Interviewer: The target is a putative TetR family transcriptional regulator from Actinomycetes: MTTPRRHSAKRREELVEAAERALLRSGLSALTVRAVASEAGVSPGAVLYHYAKADDLVYELHRTLVDRYVAARMRAVAKLADPARRLVRAFESGLPAGPGDPTCRLLYELHALAGRSRSHAALMASLWDRELMLYESIVQAGVAGGAFRTERDPHDIAASLLAMEDGLGLHIVSGNSSMAVGDAVRLLVETASGQLGCELPTG

The starting nanobody, numbered sequentially along its chain, is: EVQLVESGGGLVQPGRSLTLSCAASGFIFTEAVMGWYRQAPGKQRELVAAIEGSETHYADSVKGRFTISRDNAKNSIYLQMNSLRPEDTALYYCAAFRGITPPGSYWGQGTQVTVSS

Predicted starting complex, target first:
């Protein structure tokens, strides 16, 4: 029956949005059926009716955040043609905008579930693979077009930059005053310039 | 350790009543949302009824026939099942939800309810 399925899908989407707000407000350890129900303006039983396994709600939230984050990175990079400019834009789009960046903050917080849940671990592996492909494609294009000069495997360069980005982003969302966003971009640019035998644009 | 122990299932004739009980331990009972789920052969597990504090929720298929209740002093929930139908035949599970992140839910082993003449 398409009408009941459409109502359930809309309600489930509303519950995911409520879960995002609850997570932002109270953190992962305080994320409960009651908290989501309060954010959505429904009873706790209504939440459980739509998500018979409460874990599925958090999985859908995590997946939604991963997809949103990757889509935003891809759009930001897609606006540019020059591989050097694309690479710097990839760094900028991958790092949190600041300690209060809600999407990045939630992604780092939800990463903790990977140690306790195979489905959440699979989401984090998928995120890694999608980001790695973005970096590797840029490096390969730059080498092919002569903008980058390196004897290193583009895959290894991409993996090292992505790992560095992840570590820098963690410090930014953690509020580490020793790691400003601008400094994180500069460090990635300097590291990539050395690995790629070029001067990447600052900026 | 969290434990949920269901009891009260059995074989009954259509139109009769049963009361299921679930005794809970290993968590702060008043902080959990509690519920009854059921799974018939070849079907997905579905929510039957849920309770949080005094708020209740029922599946449409049981509304008006089943009543969920809780006794905080005994750390227990109950499901009063009236006007039973063959379609109510299923394995009935007690569940507790403290959070929605893993491991945010706990399940009993289930008690069988069979409605047949």
């Amino acid at each position: 029956m398409t009408t009941p399925r459409r109502h359930s899908a809309k309600r489930r989407e509303e519950l995911v949005e409520a879960a995002e707000r609850a997570l932002l407000r109270s953190g992962l350890s305080a994320l409960t059926v009651r908290a989501v129900a309060s954010e959505a303006g429904v009873s706790p039983g209504a939440v459980l009716y739509h998500y018979a396994k409460a874990d599925d709600l958090v999985y859908e939230l995590h997946r939604t955040l991963v997809d949103r984050y990757v889509a935003a990175r891809m759009r930001a990079v897609a606006k540019l043609a020059d591989p050097a400019r694309r690479l710097v834009r990839a760094f900028e789009s991958g790092l949190p905008a600041g300690p209060g960046d809600p999407t990045c903050r939630l992604l780092y917080e939800l990463h903790a579930l990977a140690g306790r849940s195979r489905s959440h671990a699979a989401l984090m592996a998928s995120l890694w693979d999608r980001e790695l492909m973005l970096y590797e494609s840029i490096v390969q294009a730059g080498v092919a077009g002569g903008a980058f000069r390196t004897e290193r495997d583009p895959h290894d360069i991409a993996a090292s930059l992505l790992a560095m980005e992840d570590g820098l982003g963690l410090h930014i969302v953690s509020g580490n005053s020793s790691m400003a966003v601008g400094d994180a971009v500069r460090l990635l640019v300097e590291t990539a310039s050395g690995q790629l035998g070029c001067e990447l644009p600052t900026g | 350790e969290v434990q949920l122990v269901e009891s009260g299932g059995g074989l009954v004739q259509p139109g009769r009543s049963l009361t299921l009980s679930c005794a809970a331990s290993g968590f702060i009972f008043t902080e959990a949302v509690m519920g009854w789920y059921r799974q018939a052969p070849g079907k997905q597990r579905e929510l039957v009824a849920a309770i949080e504090g005094s708020e209740t929720h029922y599946a449409d298929s049981v509304k008006g026939r089943f009543t969920i209740s809780r006794d905080n002093a005994k750390n227990s929930i109950y499901l009063q099942m009236n006007s039973l139908r063959p379609e109510d035949t299923a394995l009935y599970y007690c569940a507790a939800f403290r959070g929605i992140t893993p491991p945010g839910s706990y399940w009993g082993q289930g008690t069988q309810v069979t409605v047949s003449s």

Designer: All structures and outcomes here come from comparing computed models, not from measurements.

Interviewer: What do F97V and I100L do in the binder's CDR3?

Designer: F97 starts against target L48 and A54, and I100 against target L31, V33, A54, L57 and V58. The candidate ranks far higher and becomes the baseline. V97 retains only L48, while L100 keeps a backbone hydrogen bond to L31 and adds target T32 and V36. The loop may fit this hydrophobic patch better, but neither substitution can be credited alone.

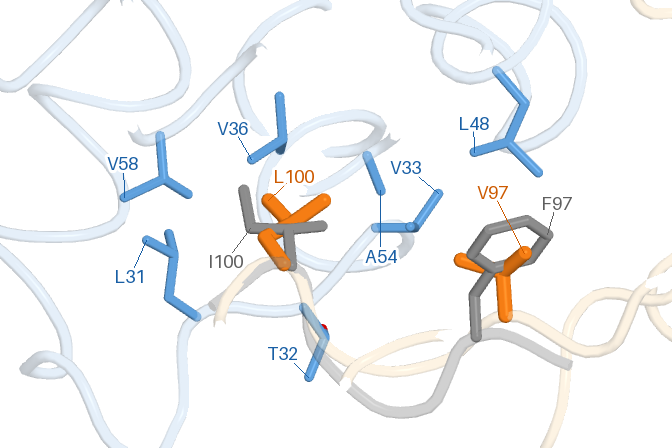
F97V and I100L, with old side chains gray and new ones orange, beside target L31, T32, V33, V36, L48, A54 and V58 in blue. Throughout, dashed lines are the polar contacts of just the one model drawn; the text follows the consensus of the predictions, so the two can differ.

Interviewer: What about E55Y with L100I?

Designer: E55, in CDR2, grazes target S43 and P44, while L100 occupies the hydrophobic patch. This pair ranks far lower. No reliable pose emerges, so contacts cannot explain why.

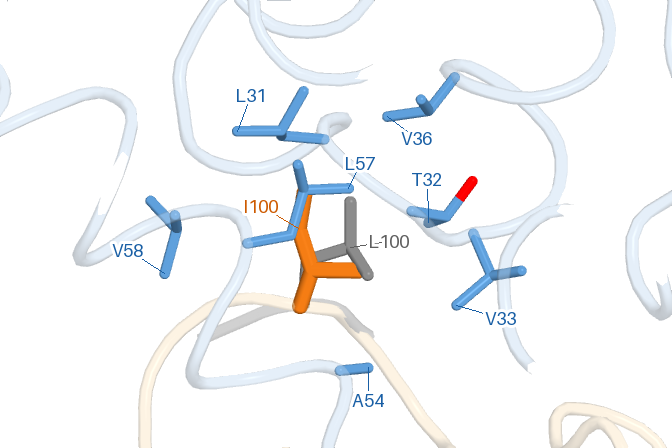
L100I among target L31, T32, V33, V36, A54, L57 and V58.

Interviewer: And E55Y with L100F?

Designer: The same contacts are at stake, and the pair is predicted to destabilize the complex greatly. Again the binder's placement is uncertain. The shared tyrosine is a suspect, though it is not isolated.

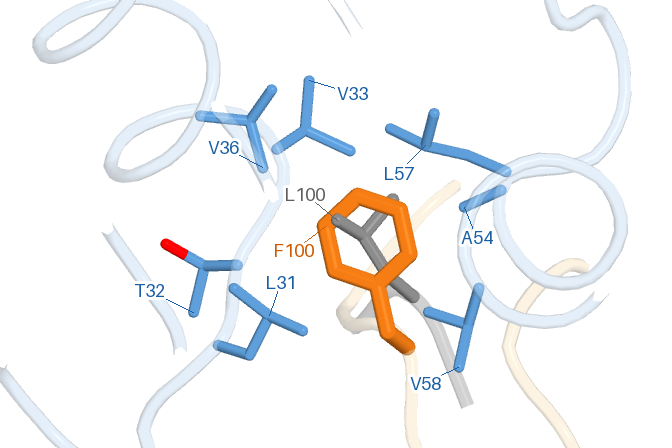
L100F with the target patch around L31, V33 and A54.

Interviewer: How do A59W and R98T fare?

Designer: A59, in CDR2, rests on target Y49, and R98, in CDR3, shares a backbone hydrogen bond with target V33. The candidate ranks worse. W59 still meets Y49, but T98 has no lasting contact. Either tryptophan's bulk or the lost bond could be responsible.

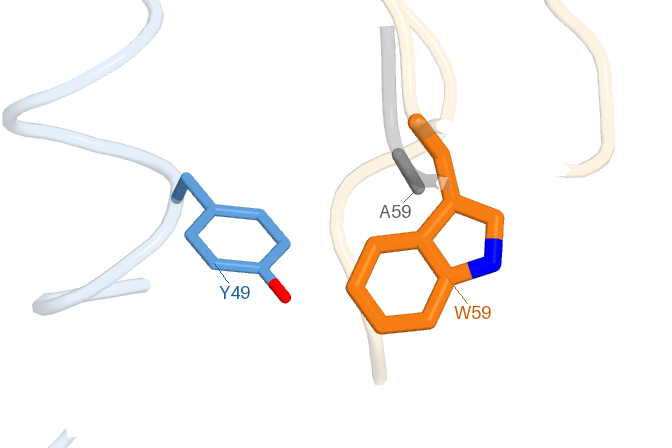
A59W beside target Y49.

Interviewer: What does L100H do alone?

Designer: It replaces the leucine nestled among target L31, V33, V36 and their neighbors. It is expected to hurt badly. There is no dependable pose, but a polar ring plausibly suits this greasy site poorly.

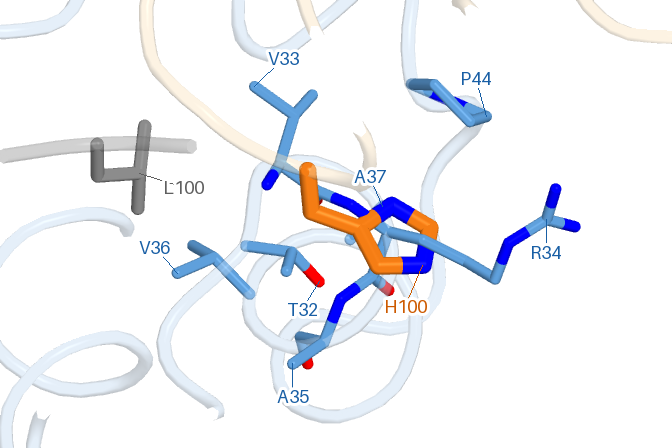
L100H, laid onto the baseline's pose, near target T32 through A37 and P44.

Interviewer: What happens with H57F and P103D?

Designer: H57, in CDR2, lies on target G45, A46 and Y49, while P103, in CDR3, has no consistent partner. The pair is predicted to stabilize the complex and is carried forward. F57 covers the same helical surface, and D103 forms a salt bridge with target R116, although a few contacts elsewhere loosen. Both the less polar ring and the charge pairing may contribute.

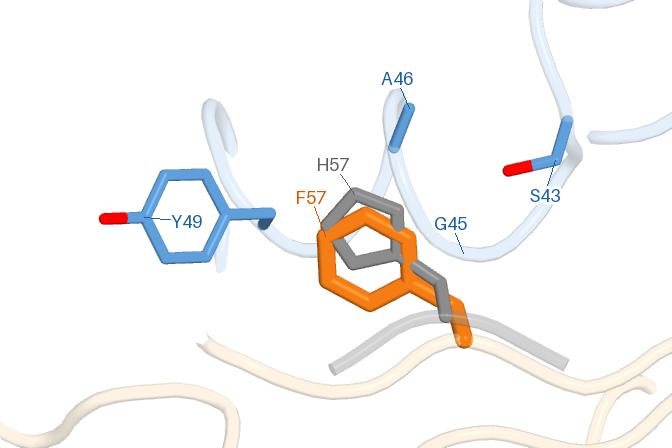
H57F beside target S43, G45, A46 and Y49.

Interviewer: What about A59W by itself on this baseline?

Designer: A59 now only brushes target Y49. The substitution ranks far worse. Tryptophan presses against Y49, while binder V97 loses the contact it had just gained with target V33. A large, rigid ring here may nudge the binder out of position.

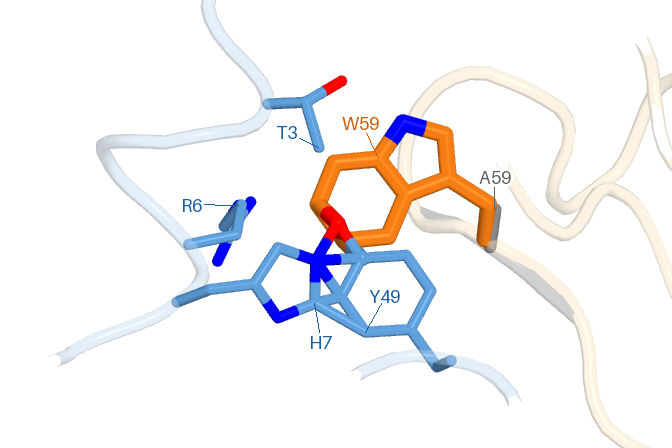
A59W with target T3, R6, H7 and Y49.

Interviewer: And R98E with P102R, both in CDR3?

Designer: R98 lightly touches target T32, and P102 sits against target D55 and S117. Together the substitutions are expected to hurt. Neither new residue holds a contact, and binder T101 loses target L113, despite gains around target R34. Proline may help shape the loop, though the charge reversal at 98 could also matter.

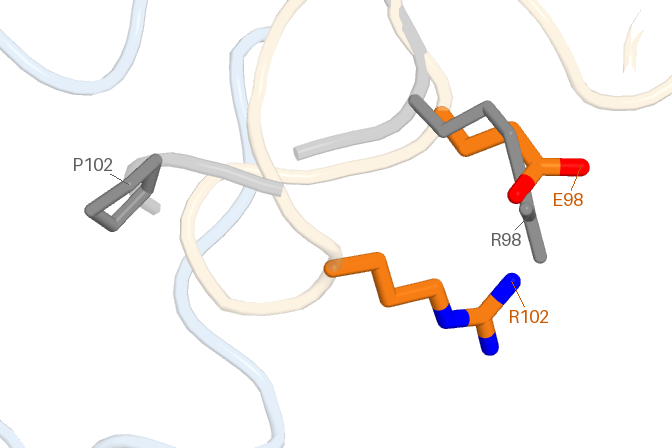
R98E and P102R, with the old binder laid onto the new pose and no target residue close enough to draw.

Interviewer: How does A59M compare?

Designer: It replaces the alanine skimming target Y49. The ranking is essentially unchanged, so the baseline stays. Methionine also just skims Y49, and its flexible chain can probably avoid crowding in a way tryptophan cannot.

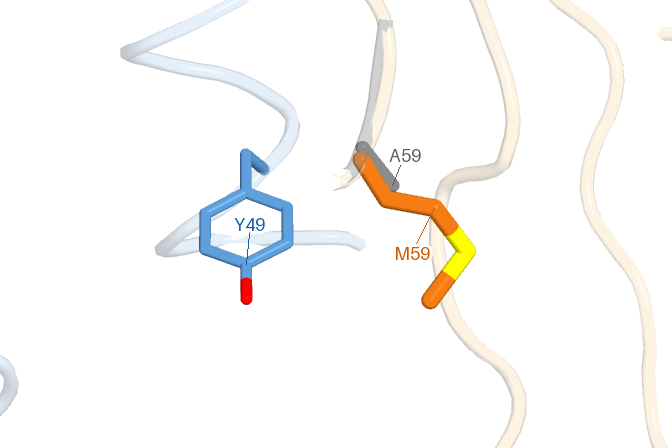
A59M beside target Y49.

Interviewer: What about D103M?

Designer: D103 supplies the salt bridge to target R116. This candidate ranks lower. Methionine hardly reaches the arginine and has no charge to pair with it, so this lone substitution suggests that the salt bridge itself contributes.

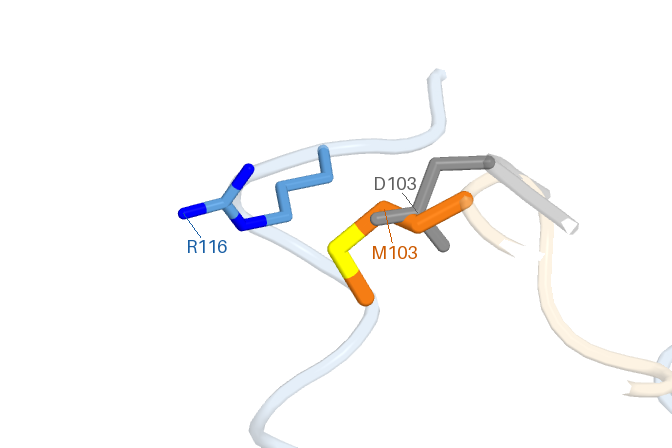
D103M beside target R116.

Interviewer: What do V33M and A59F do together?

Designer: The binder's V33, in CDR1, contacts the target's V33, P44 and L48, while A59 is at the edge of target Y49. The pair is predicted to destabilize the complex sharply. M33 keeps the same partners and F59 leans on Y49, but binder V97 loses target V33. That echoes A59W and suggests crowding by the ring, although the longer residue at 33 may share the blame.

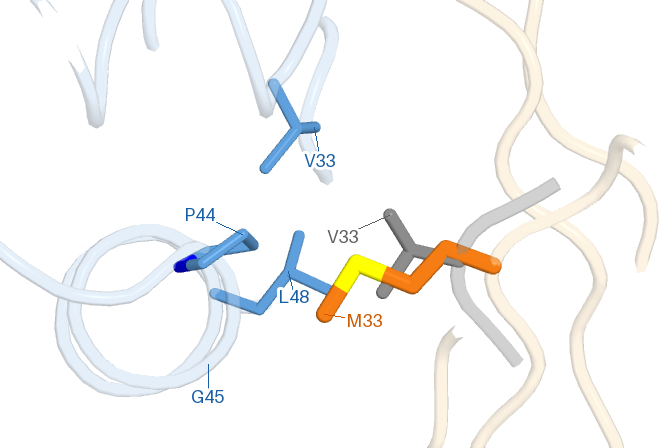
Binder V33M with target V33, P44, G45 and L48.

Interviewer: And L100F with P102N?

Designer: L100 contacts target L31, T32, V33, V36 and A54, and P102 meets target D55 and S117. The candidate ranks worse. F100 additionally reaches target L57 and V58, and N102 hydrogen-bonds to the backbone of target R116. However, binder V97 and T101 lose target V33 and L113, respectively. The new contacts may come at the expense of the loop's overall fit.

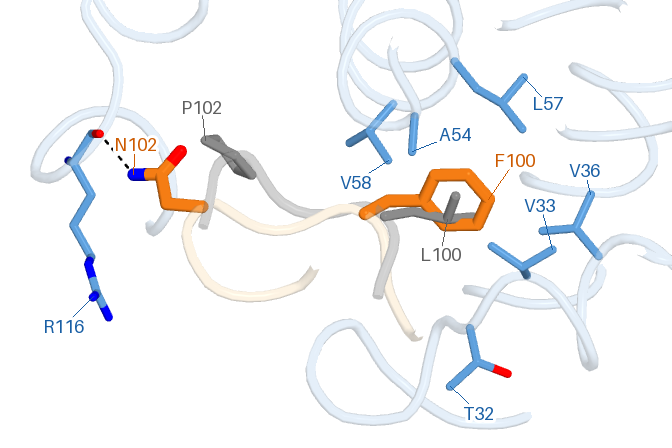
L100F and P102N with target T32, V33, V36, A54, L57, V58 and R116.

Interviewer: What does E52D do?

Designer: E52, in CDR2, forms a salt bridge with target R34. Shortening it is expected to help, and this becomes the baseline. D52 keeps the bridge and contacts target P44, while the backbones of binder T30 and E31 gain hydrogen bonds to R34. The shorter acid probably holds the arginine where CDR1 can also reach it.

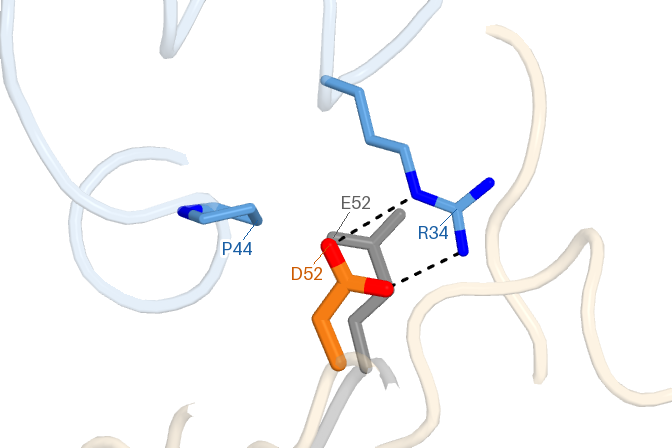
E52D beside target R34 and P44.

Interviewer: How about A32Y with L100I?

Designer: A32, in CDR1, grazes target R34, and L100 sits in the hydrophobic patch. The candidate ranks higher, and both substitutions are kept. Y32 still only grazes R34, I100 gives up target T32 and V36, and binder R98 picks up T32. These contacts do not clearly explain the gain. Isoleucine is evidently acceptable here, which adds to the suspicion about E55Y.

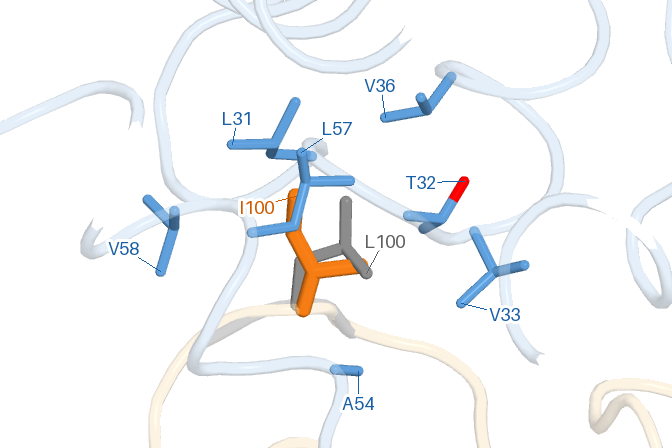
L100I with target L31, T32, V33, V36, A54, L57 and V58.

Interviewer: What happens with D52Y and T101R?

Designer: D52 pairs with target R34 and touches P44, while T101, in CDR3, rests on target L28 and L113. The pair ranks lower. Y52 hydrogen-bonds to R34, but the salt bridge and both CDR1 backbone bonds to it disappear, and R101 retains only L28. Losing the network around R34 is a likely cause, though arginine at 101 may also fit poorly.

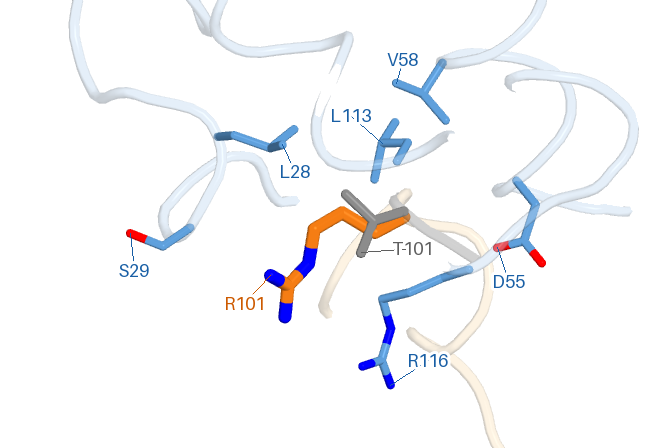
T101R with target L28, S29, D55, V58, L113 and R116.

Interviewer: Which design ranks best overall?

Designer: The one carrying A32Y, E52D, H57F, F97V and P103D, with position 100 back at isoleucine. It ranks far higher than the start and has a confidently predicted interface: EVQLVESGGGLVQPGRSLTLSCAASGFIFTEYVMGWYRQAPGKQRELVAAIDGSETFYADSVKGRFTISRDNAKNSIYLQMNSLRPEDTALYYCAAVRGITPDGSYWGQGTQVTVSS

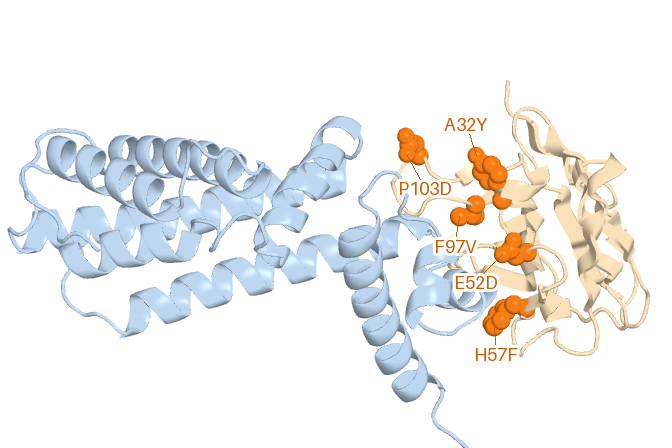
The whole final complex, with the target pale blue, the binder pale orange and side chains that differ from the start as orange spheres.

Interviewer: What does this target want from a binder?

Designer: The predictions favor a hydrophobic center supported by two salt bridges. Binder position 100 suits leucine or isoleucine, set among target L31, V33, A54, L57 and V58 and bonded through its backbone to L31. Valines at binder 33 and 97 meet target L48, and phenylalanine at 57 covers target G45, A46 and Y49, though their individual contributions are not isolated. Aspartates at binder 52 and 103 pair with target R34 and R116, each supported by a single substitution.

The predictions disfavor histidine at binder 100, tryptophan at 59 and loss of the acid at 103. Paired substitutions also caution, less directly, against phenylalanine at 59 or 100, tyrosine at 52 or 55, and replacing binder V33, R98, T101 or P102. Larger side chains that add local contact can still rank worse, so the favored binder keeps its nonpolar residues modest in size where space seems tight and places an acid beside each of those two target arginines.